# Side-chain edits in a nanobody against a KaiA C-terminal domain-containing protein

The target was a KaiA C-terminal domain-containing protein from the Bacteroidota/Chlorobiota group.

Target sequence: MTDYRYILSDLKKHLQNKYGNSIKDVILFGSRARGDSMEFSDYDILIVLNTNYSWRDEDKILDLCYDIDLKYNILIDAHLISKNELNTIRGRQPVFINAIKSGIYA

Starting nanobody, numbered sequentially along the chain: QVQLVESGGGLVQAGGSLRLSCAASGSIFSIYRMGWYRQAPGKQRELVAAILRGGDTLYGDFVKGRFTISRGNAKNTVYLQMNSLSVEDTAVYYCAAWARLEDEPPEKYWGQGTQVTVSS

Folding the sequences together gives this model.
């Protein structure tokens, strides 16, 4: 199995190839970040965007994540949040706070 | 709300076949992927197969070409054709869907599971 740090780096580069500076952070969290994952556990990934995004942008980003799923035979459970959303009720949910605070950054 | 209903499980002899079905229902705006997971007693849930929005598929290594995931016409139904079953395939099989309701972010939803039992 390829090192998750390599997968994260490849994912970030893949996203940035299409979205440039809109991609702020790519963060692994959950069981894989804690080191207590089992074989075939999903990769919990938070994608932080510098810009607001539509559901159509989200669809395209998820399709780009699927390219990485297929390349590495993994399943990415991707979550998107914009920088502007971080200061809202959504951004203060424990899942986002914990990912940003304790996750592994690409 | 999204509801996933599995069917097609049961008892089958080793070497046999089963076809599982799963239908997603609810006020679904879009489905990004659907898949099958399984959980044997005392083991963690593991990916069996997934079909992505574009039609590409992923399989767990243990499948070894024996199972095929496919999608129905409305893209809210998936099937798992399971061939050459062995006792090691005995598990509860769960359908999963990553779906968006209206303008909300996509979330993962689970079915209640269907038992597959393979006897020697």
């Amino acid at each position: 199995m390829t090192d998750y740090r390599y997968i994260l780096s490849d994912l970030k580069k893949h996203l940035q190839n299409k979205y440039g500076n809109s991609i702020k952070d790519v963060i692994l969290f959950g069981s894989r970040a804690r080191g207590d994952s089992m074989e075939f556990s999903d990769y919990d990934i938070l994608i932080v965007l510098n810009t607001n995004y539509s559901w159509r942008d989200e669809d395209k980003i998820l399709d780009l994540c699927y390219d990485i799923d297929l390349k590495y035979n993994i399943l990415i459970d991707a979550h998107l949040i914009s920088k502007n959303e971080l200061n809202t009720i959504r951004g203060r949910q424990p899942v986002f706070i914990n990912a940003i605070k304790s996750g592994i950054y690409a | 709300q999204v509801q996933l209903v599995e069917s097609g499980g049961g008892l089958v002899q080793a070497g046999g076949s089963l076809r599982l079905s799963c239908a997603a229902s609810g006020s679904i705006f879009s489905i990004y992927r659907m898949g099958w997971y399984r959980q044997a007693p005392g083991k963690q849930r593991e990916l069996v197969a997934a079909i992505l929005r574009g039609g590409d598929t992923l399989y767990g290594d243990f499948v070894k070409g024996r199972f095929t995931i496919s999608r129905g016409n409305a893209k809210n139904t998936v099937y798992l054709q399971m061939n050459s079953l062995s006792v090691e395939d005995t598990a509860v099989y769960y359908c999963a869907a990553w779906a968006r309701l209206e303008d909300e972010p996509p979330e993962k939803y689970w079915g209640q599971g269907t038992q597959v039992t393979v006897s020697s």

All structures and binding outcomes described here were computed rather than measured.

Step 1. R53N replaced a CDR2 arginine that formed salt bridges with the target's helical Asp59 and Asp63 and hydrogen-bonded to the Asp59 backbone. Computed binding went down sharply, and the starting sequence remained the working design. The variant could not be placed reliably on the target, so its contacts were unknown, but removing a positive charge beside two carboxylates was a plausible cause.

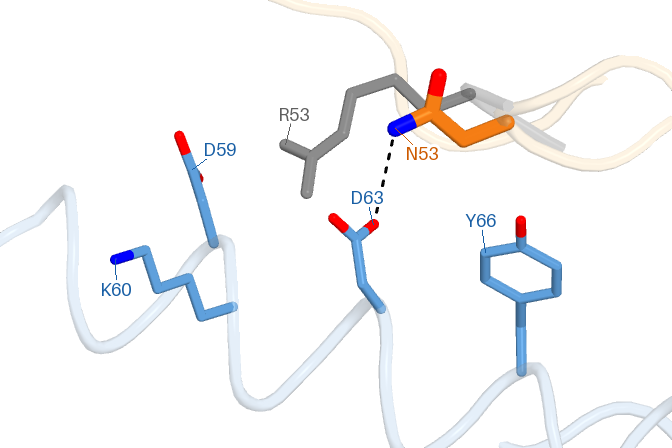
R53N beside target Asp59, Lys60, Asp63 and Tyr66, with the old side chain gray, the new one orange and target residues blue. The close-ups each come from a single predicted structure, whose polar contacts are dashed; the text follows the consensus of the predictions, so the two can differ.

Step 2. In CDR3, P106V changed a proline that rested against target Glu58. The variant ranked higher and became the working design. Val106 lay against both Glu58 and Leu62 of the target, and its backbone hydrogen-bonded to Glu58, while binder Trp98 shifted its packing to target Leu75. Valine probably helped by supplying a compact hydrophobic group and the backbone NH that proline lacks.

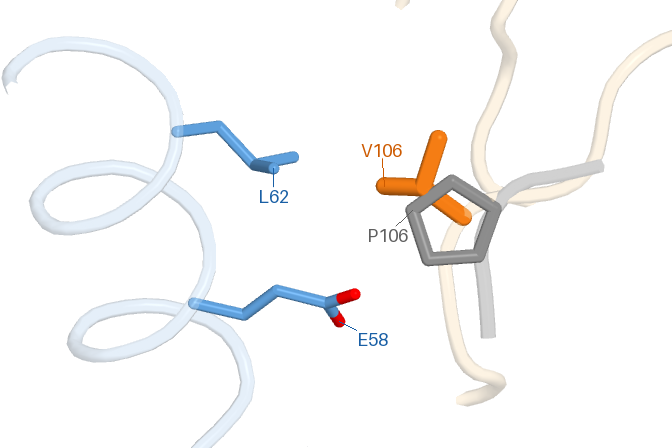
P106V with target Glu58 and Leu62.

Step 3. V106R put a long, charged side chain where valine met target Glu58 and Leu62. The predicted effect was negative, so valine stayed. Arg106 still touched Leu62 and reached the target's Asp77 carboxylate and Ala78 backbone, but it gave up Glu58, and binder Arg33 and Arg100 each lost some packing. The new salt bridge apparently did not make up for those losses.

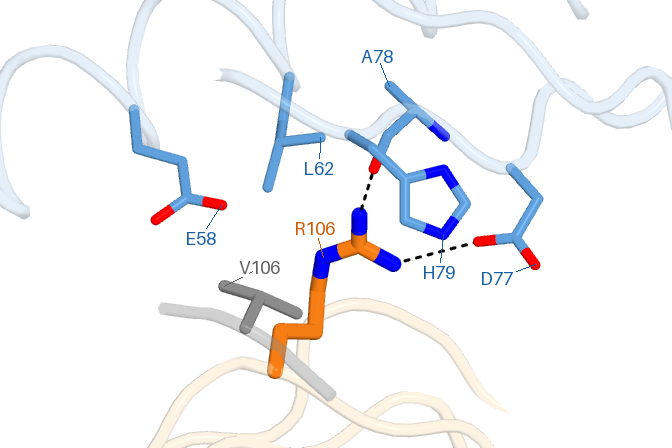
V106R among target Glu58, Leu62, Asp77 and Ala78.

Step 4. L52Y altered a CDR2 leucine lying against Tyr66 and Leu70 on the target helix. Computed binding went up substantially, and the edit was carried forward. Tyr52 packed against target Tyr66 and Asp69 and hydrogen-bonded to the latter, although binder Leu58 let go of target Asp69 and Leu70. Tyrosine likely suited this spot by offering a ring to the aromatic neighbour and a hydroxyl to the acid.

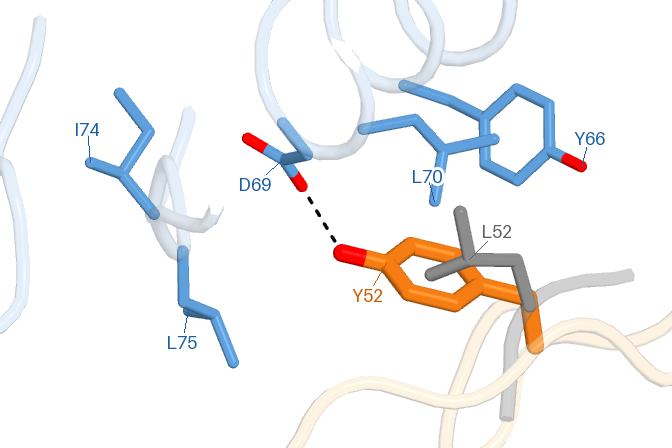
L52Y near target Tyr66, Asp69 and Leu70.

Step 5. R33I removed a CDR1 arginine that paired with target Asp69, leaned on Leu75 and hydrogen-bonded to the Ile76 backbone. The ranking hardly moved, and the working design kept arginine. Ile33 touched only target Tyr66. The contacts did not explain why those polar bonds were so cheap to lose.

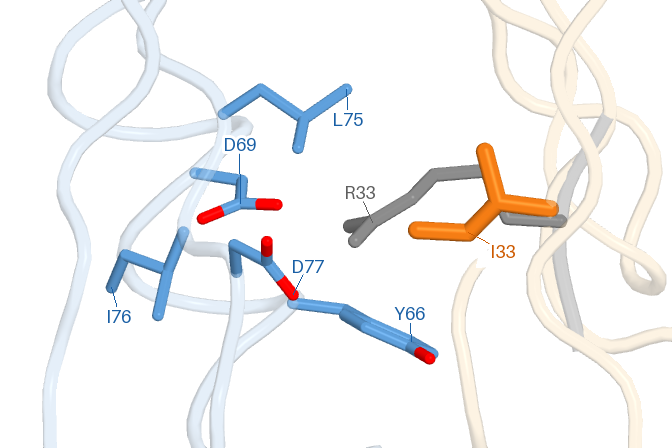
R33I with target Tyr66, Asp69, Leu75 and Ile76.

Step 6. Y52M exchanged the tyrosine on target Tyr66 and Asp69 for a flexible thioether. This variant ranked far lower and was dropped. Met52 retained Tyr66 but made no contact with Asp69, and binder Asp56 came off target Leu70. Hydrophobic contact with Tyr66 alone seemed insufficient at this position.

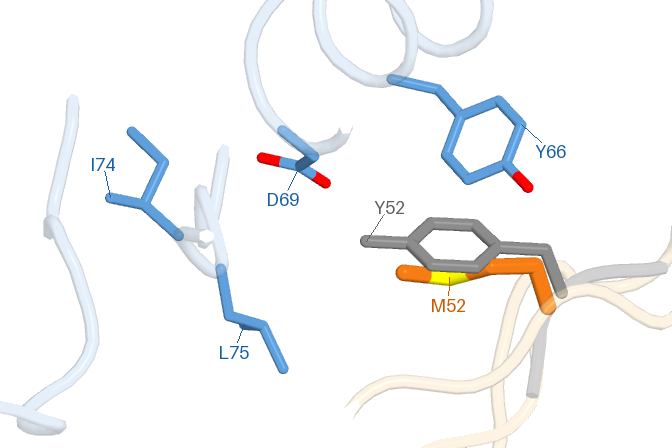
Y52M beside target Tyr66 and Asp69.

Step 7. L58K introduced a charge at a CDR2 leucine that now sat against target Asn73 and Leu75. Computed binding went down, and leucine was retained. Lys58 hydrogen-bonded to Asn73 and touched target Ile74 instead of Leu75, while nearby binder Tyr52 and Asp56 lost packing on the helix. Poorer nonpolar packing probably outweighed the gains elsewhere, which included a salt bridge from binder Glu107 to target Arg90.

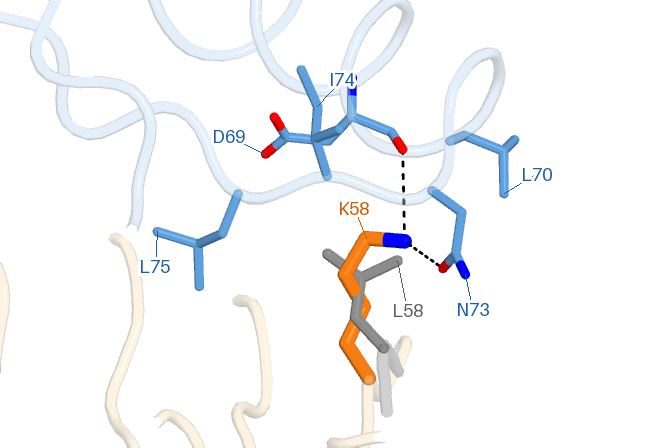
L58K near target Asn73, Ile74 and Leu75.

Step 8. V106F enlarged the valine beside target Glu58 and Leu62 to an aromatic residue. It ranked lower than the working design and was set aside. Phe106 kept the same partners and the backbone hydrogen bond, so the contacts offered no explanation; the ring may simply have been too bulky to fit comfortably.

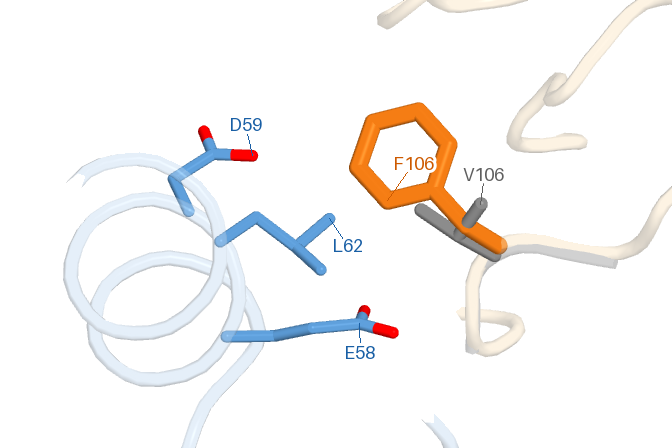
V106F with target Glu58, Asp59 and Leu62.

Step 9. Y52Q and Y59W came together in CDR2, where Tyr52 engaged target Tyr66 and Asp69 and Tyr59 only grazed target Asn73. Their predicted effect was negative, and neither was kept. Gln52 held on to Tyr66 alone, while Trp59 remained at the fringe. Losing the bond to Asp69 was a likely contributor, though the two edits could not be separated.

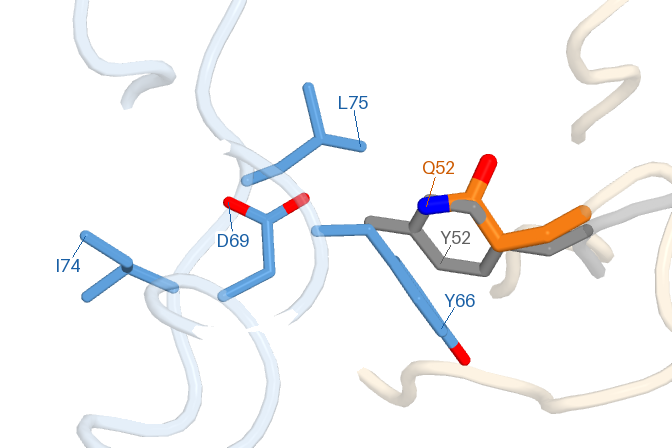
Y52Q next to target Tyr66 and Asp69.

Step 10. F29I and R33Y changed two CDR1 residues: the phenylalanine on target Trp55 and the arginine at target Asp69, Leu75 and Ile76. Computed binding went down steeply, leaving the working design as it was. Ile29 had no lasting contact, and Tyr33 kept Leu75 and hydrogen-bonded to target Asp77, which lost its bond to binder Trp98. Since Arg33 had been replaceable in step 5, lost aromatic packing on Trp55 or disturbance by the new tyrosine could have been responsible.

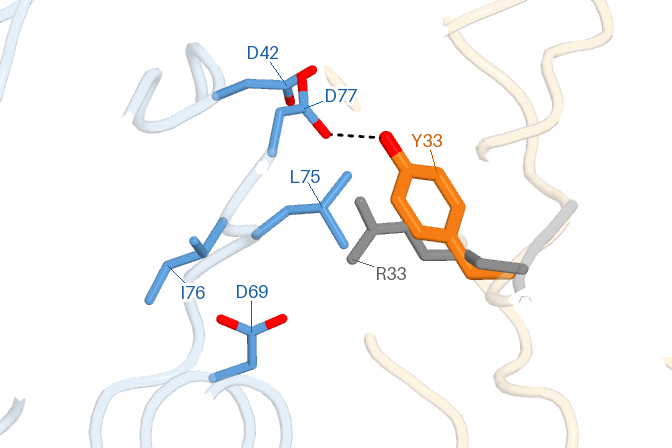
R33Y among target Asp69, Leu75, Ile76 and Asp77.

Step 11. Y52R replaced the tyrosine at target Tyr66 and Asp69, and L58V shortened the leucine at target Asn73 and Leu75. The pair ranked far lower and was discarded. Arg52 touched Tyr66 but formed no salt bridge with Asp69, and Val58 reached only Asn73. Either loss may have mattered, and opposite charge alone did not secure a contact with Asp69.

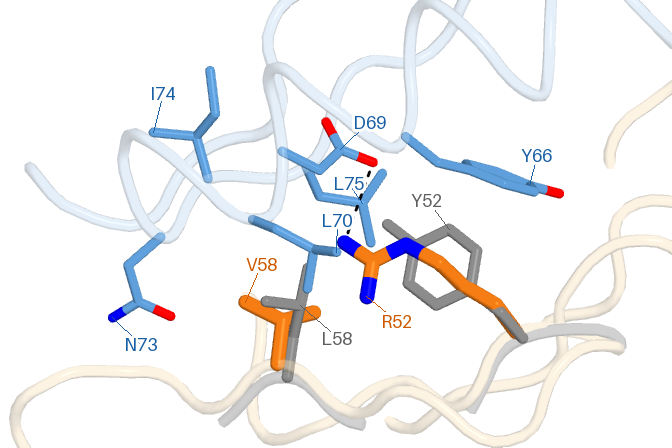
Y52R and L58V with target Tyr66, Asp69, Asn73 and Leu75.

Step 12. Y32Q changed a CDR1 tyrosine that packed against target Leu62 and bonded to its backbone, while V106L lengthened the valine at target Glu58 and Leu62. The predicted effect was about neutral, and neither edit was adopted. Gln32 hydrogen-bonded to target Asp59 and touched Tyr66; binder Leu106 preserved the backbone bond to Glu58 and the Leu62 contact. Both edits may have been tolerated, or their effects may have cancelled.

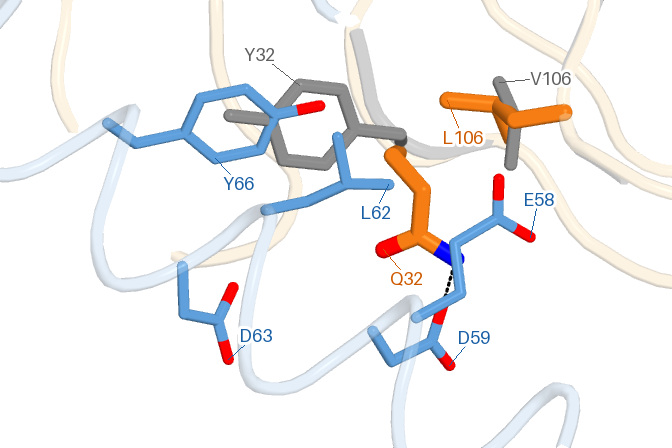
Y32Q and V106L near target Glu58, Asp59, Leu62 and Tyr66.

Step 13. P105D placed an acid at a CDR3 proline that lay against target Arg90. Computed binding stayed roughly level, so proline remained. Asp105 made a salt bridge with Arg90 and a hydrogen bond to target Tyr53, but it also sat close to target Glu58. Repulsion between the carboxylates plausibly offset the new bonds.

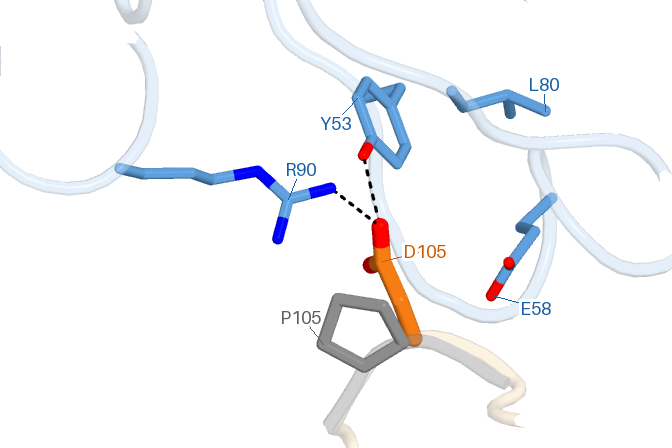
P105D among target Tyr53, Glu58 and Arg90.

Step 14. D103G removed a CDR3 side chain that rested on target Trp55. The variant ranked about the same and was not taken forward. Gly103 made no persistent contact with the target, while binder Leu47 picked up target Phe40. The aspartate's packing seemed to have contributed little.

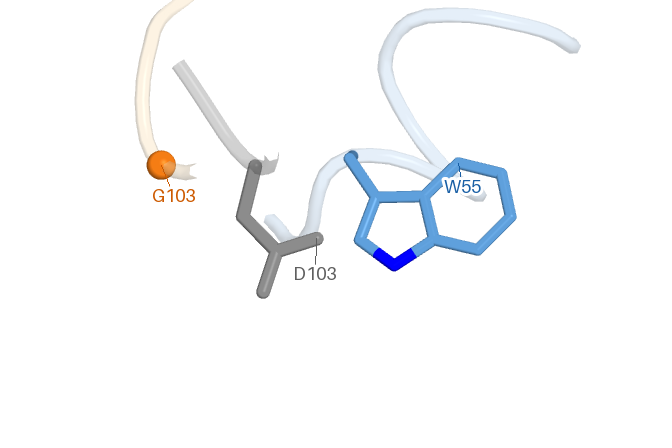
D103G beside target Trp55.

Step 15. Y32M and D103E changed the tyrosine on target Leu62 and the aspartate on target Trp55. The predicted effect was positive, and both entered the working design. Met32 stretched across target Asp59, Leu62 and Tyr66, Glu103 added a hydrogen bond to Trp55, and binder Arg53 gained packing on Asp59. A closer fit to the helix or the longer reach of glutamate could have helped, but neither edit was tested alone.

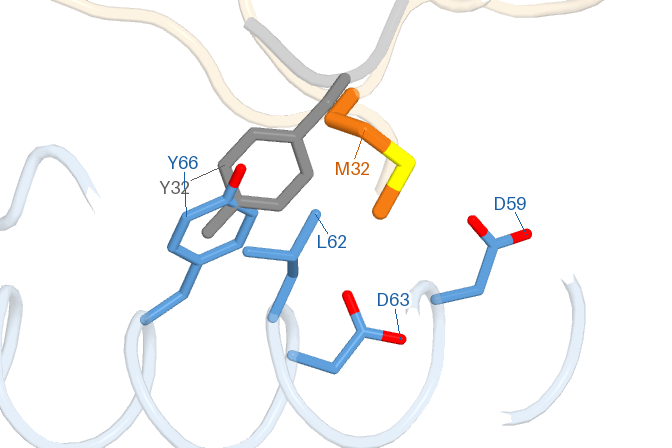
Y32M with target Asp59, Leu62 and Tyr66.

Step 16. R53K replaced the arginine bridging target Asp59 and Asp63, and E103F replaced the glutamate bonded to target Trp55. Computed binding was essentially unchanged, and the working design stood. Lys53 only brushed Asp59, and Phe103 lay against Trp55 without a hydrogen bond. Set beside step 1, this suggested that positive charge at binder position 53 mattered more than particular salt bridges, although the phenylalanine might have masked a loss.

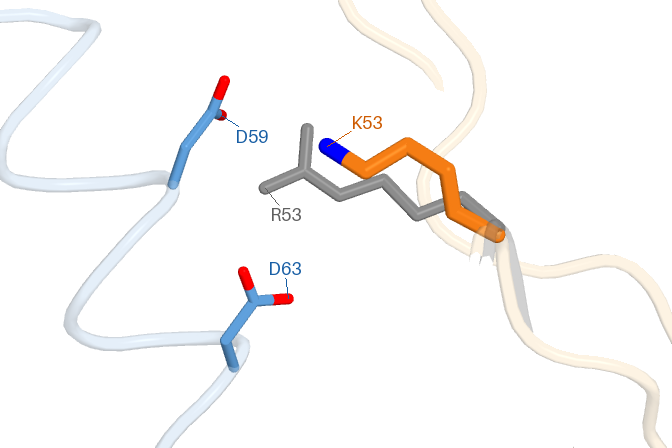
R53K next to target Asp59 and Asp63.

Step 17. E103R reversed the charge of the glutamate that packed against and hydrogen-bonded to target Trp55. It ranked about level with the working design, which kept glutamate. Arg103 preserved the packing without the hydrogen bond, implying that neither that bond nor the negative charge was essential.

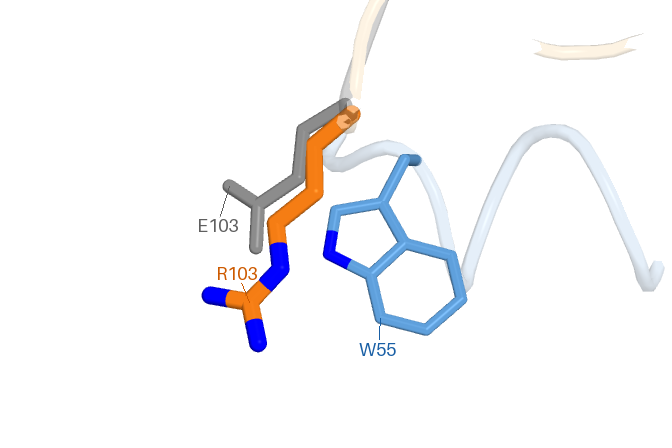
E103R beside target Trp55.

The best design overall came from step 15 and carried Y32M, L52Y, D103E and P106V. It ranked far higher than the start, and its interface was predicted with confidence.

Final sequence: QVQLVESGGGLVQAGGSLRLSCAASGSIFSIMRMGWYRQAPGKQRELVAAIYRGGDTLYGDFVKGRFTISRGNAKNTVYLQMNSLSVEDTAVYYCAAWARLEEEPVEKYWGQGTQVTVSS

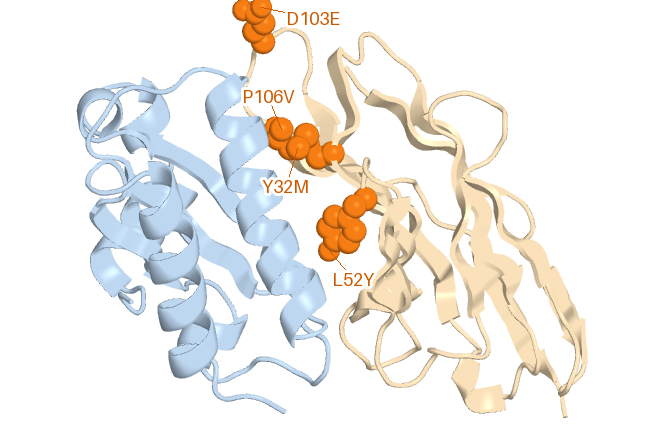
The whole final complex, with the target pale blue, the binder pale orange and the side chains that differ from the start as orange spheres.

Taken together, the predictions favored a binder that covered the acidic target helix from Glu58 to Leu70 with a mixture of packing and polar bonds. The clearest preference was for tyrosine at binder position 52, contacting target Tyr66 and hydrogen-bonding to Asp69. Binder position 53 appeared to need a positive charge near target Asp59 and Asp63. Position 106 did best with a modest aliphatic residue that could touch target Leu62 and offer its backbone to Glu58, and position 58 with leucine against target Leu75.

Binder Met32 and Glu103 were favored as a pair, though position 103 accepted very different side chains. Phe29 of the binder, on target Trp55, seemed worth preserving, but it was never changed alone. Binder Tyr37, Trp98, Arg100 and Lys108 also engaged target acids, and their importance went untested.

The predictions disfavored leucine or methionine at binder position 52, asparagine at 53, lysine at 58, proline, arginine or phenylalanine at 106, and F29I combined with R33Y. Added salt bridges brought no predicted gain when they came with lost packing or placed one acid beside another.